Designing a minibinder against a universal stress protein

The target is a universal stress protein from Pseudomonadota.

Target sequence: MADKKPDSPSHEPPRGPILVPVDFSAHSEAALLLASDFADGLGCKLAVLHVVHDPQNMPGYYARMAGKKTLTRMADIAGEMLDEFMAKVQKRHPERHALHKAEVLLVKGIPVTRILQVVEKEKASMVVMGSKGATGLRHLLLGSVAEQVLGLAKLPVTIVKEQPKY

Starting binder: MRVFRLTVIYHDADGKLVETEMRVPPGGLARSVYEAQQEGARRVRAEVRKARRRGRSAREIRRVRPVVVEVEPERER

Backbone model:
């Protein structure tokens, strides 16, 4: 029987999880599926992250109070969406072990900032993100989360340019 | 059958974007991504050394960016 694990040299095994930010889009689903293949093939864990966006530009104490309640409600909704997204993907792919064992994280804030913070906290070995752009970095959407993470990250970033057919 | 194109992307010592396609054998995508990350890391380290030999500032050396690996499926035949 052929070895089903990738042959990882003792000097360079991946140790931390592969982090996959998702926004429930087809391109983030494609990234998640390939990242689960990477995690299975490399023998490391998968961490799936969704960042709930903060409210913007609210004045004073009133704005802070209103934003806090709005963000809590959005986090509940986002949590349900994330659960449904994961359940759907997991159901379609029962063979992807890392996908079914993935740590699922929901945090509030600015996506670029929180992605980088979670990278440090989880000691991620790689970030895998989806992209809608054409081949090459110059075709990424200007100012996109992926582009900003690429500019600031100090760890490997893999960009997936695949969208699943639905 | 799905076939993948794998591209290693980094900035060289002059700040220019370099894109290099890597071979992906059938069924070997996960291993190929790992190898591409390692190859890219080697290339970035070499570019950092080159930038230092050329007297680039610490700020300029930090612009030699970490490895990016793009994974793109090719059309099925």
């Amino acid at each position: 029987m052929a070895d089903k694990k990738p042959d990882s040299p003792s000097h360079e095994p991946p140790r931390g999880p592969i982090l996959v930010p998702v926004d429930f889009s087809a391109h983030s689903e494609a990234a998640l599926l390939l990242a689960s293949d990477f995690a299975d093939g490399l023998g490391c864990k998968l961490a799936v992250l969704h960042v709930v966006h903060d409210p913007q530009n609210m004045p004073g104490y009133y704005a802070r109070m209103a934003g806090k309640k709005t963000l809590t409600r959005m986090a509940d909704i986002a949590g349900e969406m994330l659960d449904e997204f994961m359940a759907k993907v997991q159901k379609r792919h029962p063979e992807r072990h890392a996908l079914h064992k993935a740590e699922v994280l929901l945090v509030k804030g600015i996506p670029v900032t929180r992605i980088l913070q979670v990278v440090e906290k989880e000691k991620a070995s790689m970030v895998v993100m989806g992209s809608k752009g054409a081949t090459g970095l110059r075709h990424l959407l200007l100012g996109s989360v992926a582009e900003q993470v690429l500019g600031l990250a100090k760890l490997p970033v893999t960009i997936v340019k695949e969208q699943p057919k639905y | 059958m799905r076939v993948f194109r794998l591209t290693v992307i980094y900035h060289d010592a002059d700040g220019k974007l370099v894109e290099t396609e890597m071979r992906v054998p059938p069924g070997g995508l996960a291993r190929s991504v790992y190898e591409a990350q390692q190859e890219g890391a080697r290339r970035v380290r070499a570019e950092v050394r080159k930038a230092r030999r050329r007297g680039r500032s610490a700020r300029e050396i930090r612009r030699v960016r970490p490895v990016v690996v793009e994974v793109e499926p090719e059309r099925e035949r």

Every structure and binding outcome here is a computer prediction, and none has been measured experimentally.

1. The first step is I9W, on the binder's first strand, where isoleucine rests against target L137. Predicted binding is about the same, so the starting binder remains the working design. Tryptophan meets target H139 instead, while the binder shifts and loses contact with target M126 and G136, perhaps cancelling any gain.

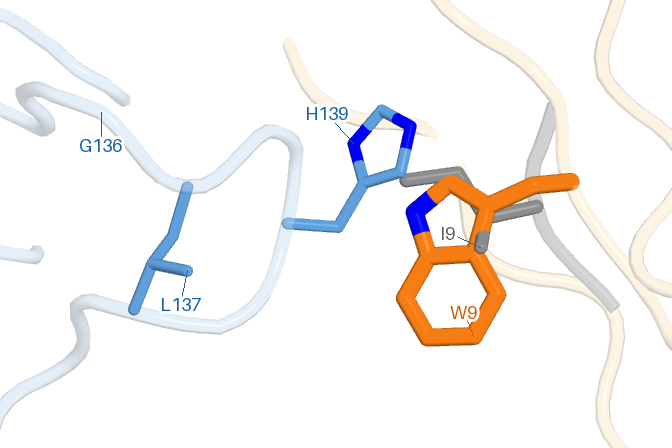
I9W near target L137 and H139, with the old side chain gray, the new one orange and target residues blue. Each close-up shows one of several predicted models, with close polar atoms joined by dashes; the discussion ignores those that don't recur across predictions.

2. E19N changes a second-strand glutamate that grazes target G136 and L137. Computed binding holds level, and E19 stays. Asparagine finds no lasting partner, and binder E72 loses its hydrogen bond to target T135, suggesting that these contacts matter little here.

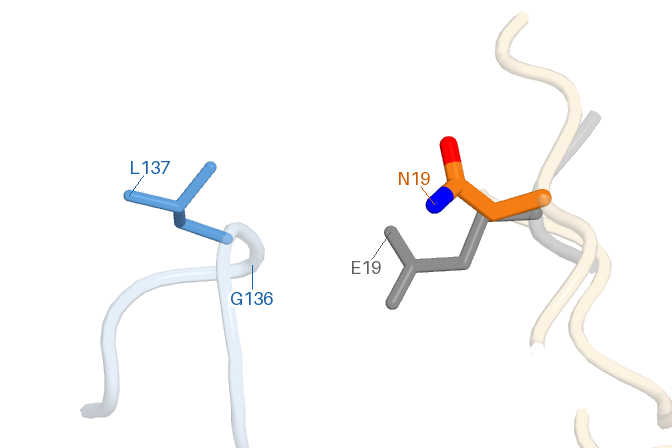
E19N beside target G136 and L137.

3. F4Y adds a hydroxyl to a first-strand ring with no consistent target contact. The variant is predicted to bind about as well and is set aside. Tyrosine only brushes target E162, probably too lightly to help.

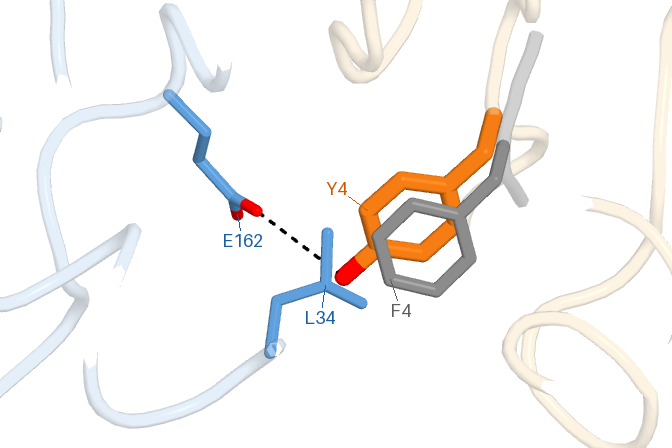
F4Y with target L34 and E162.

4. Y34W enlarges a residue on the binder's first helix, where tyrosine touches target P9 and L42 and hydrogen-bonds to E12. Computed binding goes up sharply, and W34 enters the working design. Tryptophan hydrogen-bonds to the backbone of target E12 and lies against P14, L42 and M126. Its broader ring probably fills this nonpolar patch better while still offering a hydrogen-bond donor.

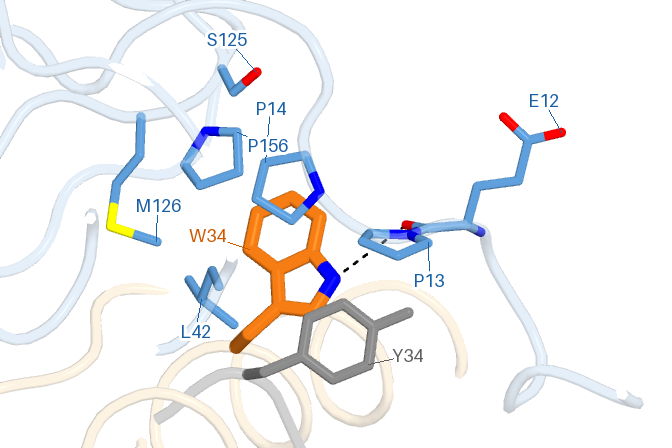
Y34W among target E12, P14, L42 and M126.

5. L29K puts a charge on the same helix, where leucine now leans on target F38. The variant is predicted to bind worse, so L29 stays. Lysine touches target L34 and forms a salt bridge with D37, which apparently cannot repay the lost hydrophobic contact with F38.

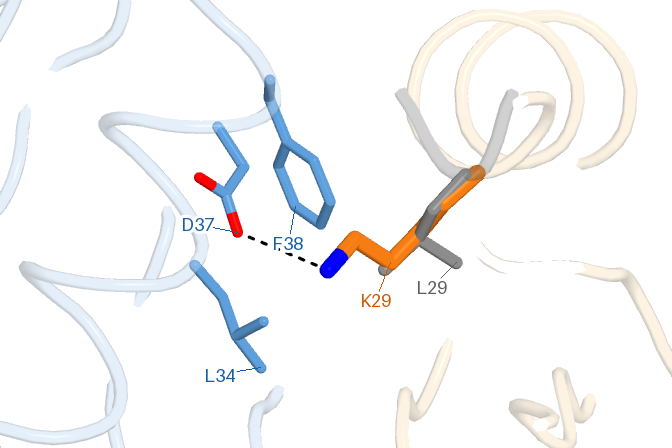
L29K near target L34, D37 and F38.

6. E72Y replaces a third-strand glutamate lying against target K161. Computed binding goes down, and the mutation is dropped. Tyrosine touches target T135 and K161, but binder W34 loses its hydrogen bond. A negative charge may suit the neighboring lysine better than a ring does.

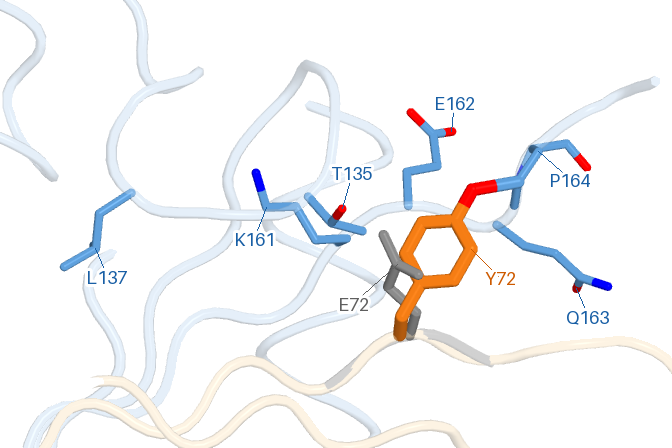
E72Y beside target T135 and K161.

7. This step combines A30L + W34Y + E70P. On the first helix, A30 touches target F38 and G41, and W34 occupies its nonpolar patch; on the third strand, E70 skims target L137, I159 and K161. Predicted binding falls steeply, and nothing is kept. The binder cannot be placed reliably, so contacts offer no explanation. Reversing step 4 probably hurts, and proline can disrupt a strand, but the effects are not separated.

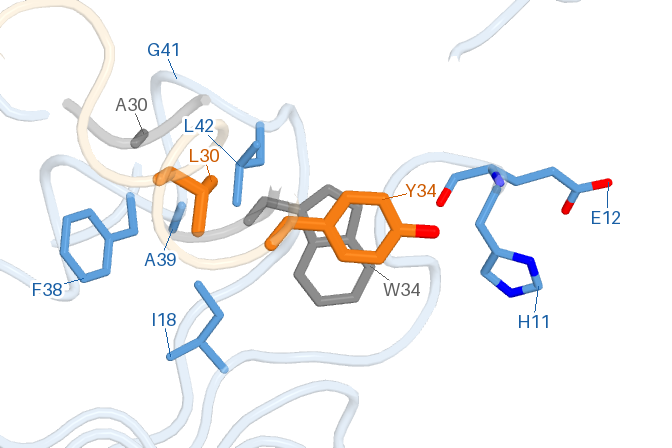
W34Y and A30L, overlaid on the working design's pose, near target E12, F38, G41 and L42.

8. Next comes A30L alone, enlarging the alanine that sits against target F38 and G41. It is predicted to bind worse, and A30 remains. Leucine touches target D37 and F38, while binder F4 leaves target L34 and binder W34 loses its hydrogen bond. The extra bulk may keep the helix from seating closely.

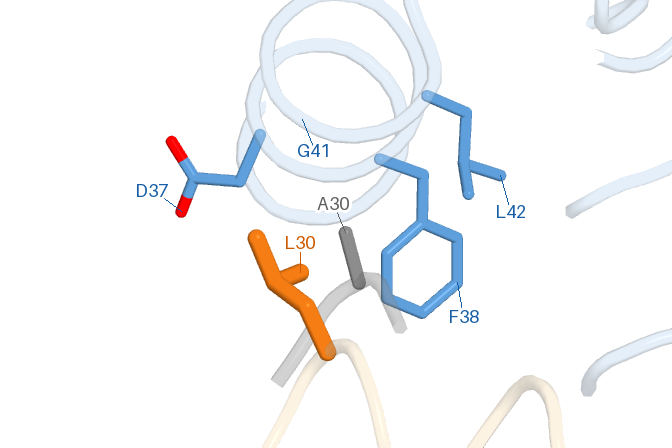
A30L with target D37, F38 and G41.

9. In E19L + W34L + E60A, binder E19 starts in faint contact with target L137, W34 lies against target P14, L42 and M126, and second-helix E60 has no regular target partner. Computed binding goes down, leaving the working design unchanged. The binder shifts: L19 reaches target H139, A60 stays uninvolved, and the leucine at 34 keeps only target L42. Losing the large ring is a plausible cause, though it is not isolated.

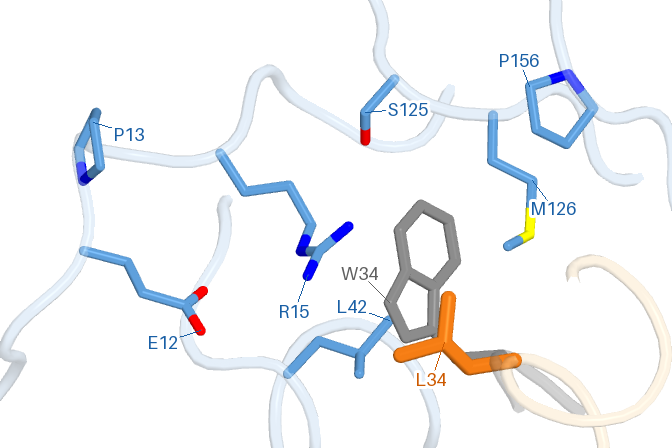
W34L among target E12, L42 and M126.

10. V69N alters the third strand where its backbone hydrogen-bonds to that of target I159. The variant is predicted to bind far worse and is discarded. The binder adopts a different placement, with N69 just grazing target H53. Asparagine favors strands less than valine does, which may undermine the pairing.

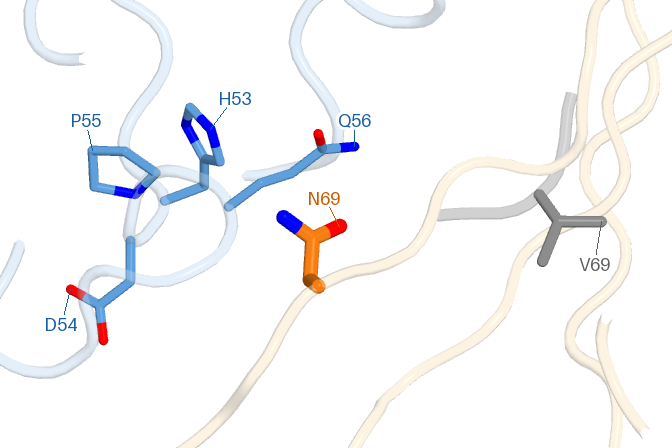
V69N near target H53 and D54, with the earlier binder overlaid on the variant's pose.

11. E70I replaces the neighboring glutamate, in light contact with target L137, I159 and K161. Computed binding goes up, and I70 is carried forward. Isoleucine settles against target K161, and binder L29, V33 and W34 gain contacts, although binder Q37 loses a hydrogen bond to target V157. A beta-branched residue may steady the strand and so help seat the helix.

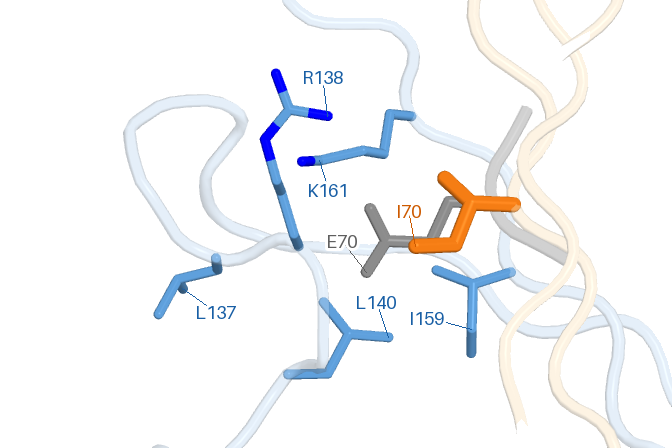
E70I beside target L137, I159 and K161.

12. P26F + R65H + V69L changes two loop positions and the third strand. P26 has no persistent contact, R65 brushes target K154, and V69 pairs with the backbone of target V157 and I159. The combination is predicted to bind better, and all three join the working design. F26 meets target D37, H65 has no stable partner, and L69 keeps the pairing while adding contact with target T158. Either new contact could contribute, but neither is tested alone.

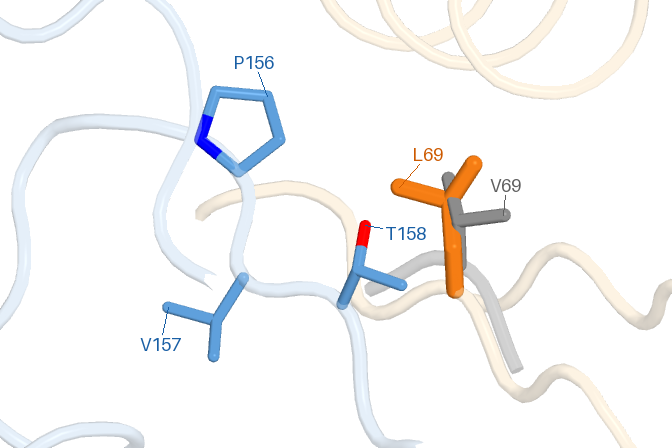
V69L with target P156, V157 and T158.

13. R31Q + P66S + P73L alters residues with only glancing contacts: first-helix R31 with target S10 and L42, loop P66 with target L150, and third-strand P73 with target K161 and Q163. Computed binding drops sharply, and none is adopted. No dependable placement emerges, so contacts cannot explain the loss. The prolines may help hold the binder's shape.

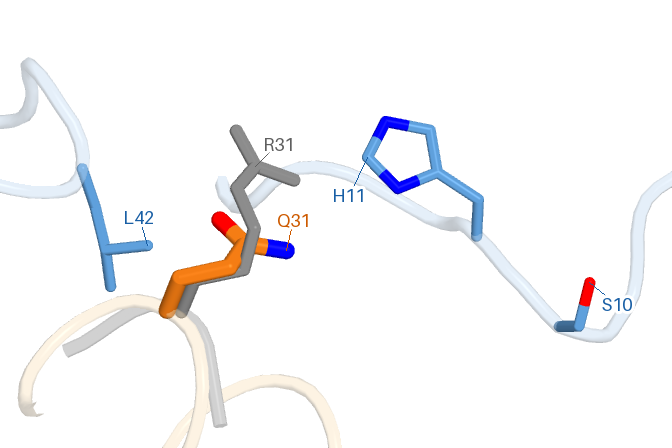
R31Q near target S10, H11 and L42.

14. Q37M replaces a first-helix glutamine that hydrogen-bonds to the backbone of target S125 and touches P156. The variant is predicted to bind far worse, so Q37 stays. Methionine touches target M126 and P156 but cannot make that bond, and binder W34 loses contact with target P13 and M126. The amide probably anchors the helix, and methionine may also compete with tryptophan for space.

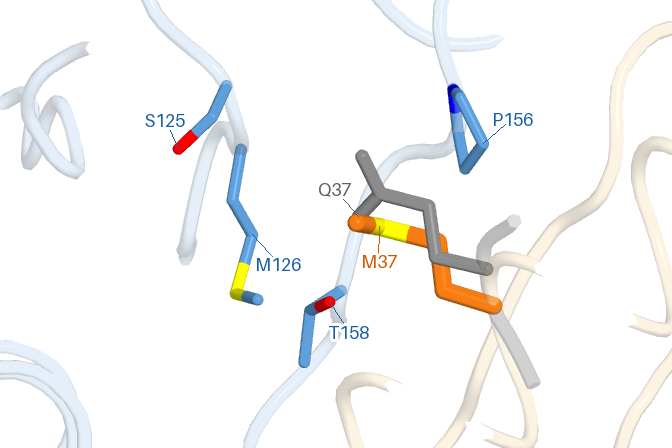
Q37M among target S125, M126 and P156.

15. V68E introduces a charge on the third strand, where valine rests on target L150. Computed binding goes far down, and V68 is retained. The variant has no trustworthy placement to inspect, but burying a carboxylate against leucine is likely to be costly.

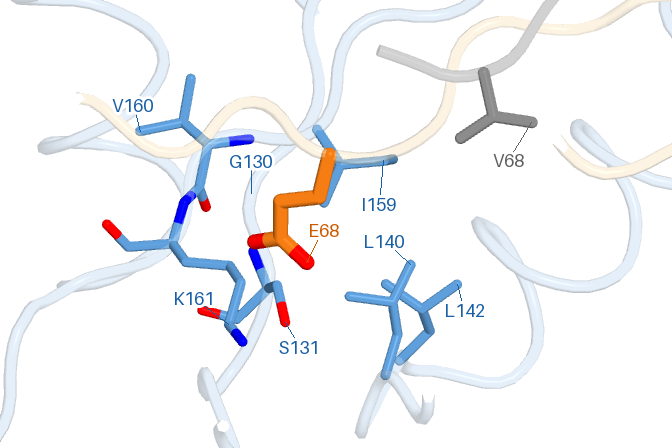
V68E, overlaid on the working design's pose, near target L140, L142 and I159.

The best design overall comes from step 12. It carries P26F + Y34W + R65H + V69L + E70I and is predicted to bind far better than the starting binder.

Final binder: MRVFRLTVIYHDADGKLVETEMRVPFGGLARSVWEAQQEGARRVRAEVRKARRRGRSAREIRRVHPVVLIVEPERER

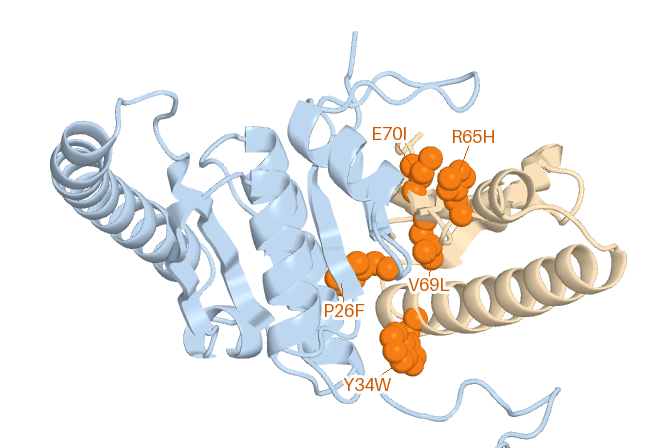
The final complex, with the target pale blue, the binder pale orange and side chains that differ from the start as orange spheres.

The predictions favor a binder that pairs a strand with the target and lays a helix over the adjoining nonpolar surface. Binder V67, L69 and V71 make backbone hydrogen bonds along target V157, I159 and K161. This stretch does best with hydrophobic, strand-compatible side chains: valine at 68 against target L150, leucine or valine at 69, and isoleucine at 70. Glutamate at 72 supplies a salt bridge to target K161.

On the binder's helix, the predictions favor tryptophan at 34, the largest isolated gain, against target P14, L42 and M126. They also favor leucine at 29 and a small residue at 30, both against target F38, and a hydrogen-bonding glutamine at 37. They argue against lysine at 29, extra bulk at 30, smaller residues at 34, methionine at 37, polar replacements at 68 or 69, and tyrosine at 72. Even lightly contacting positions deserve care, since changing binder R31, P66 and P73 together greatly lowers computed binding.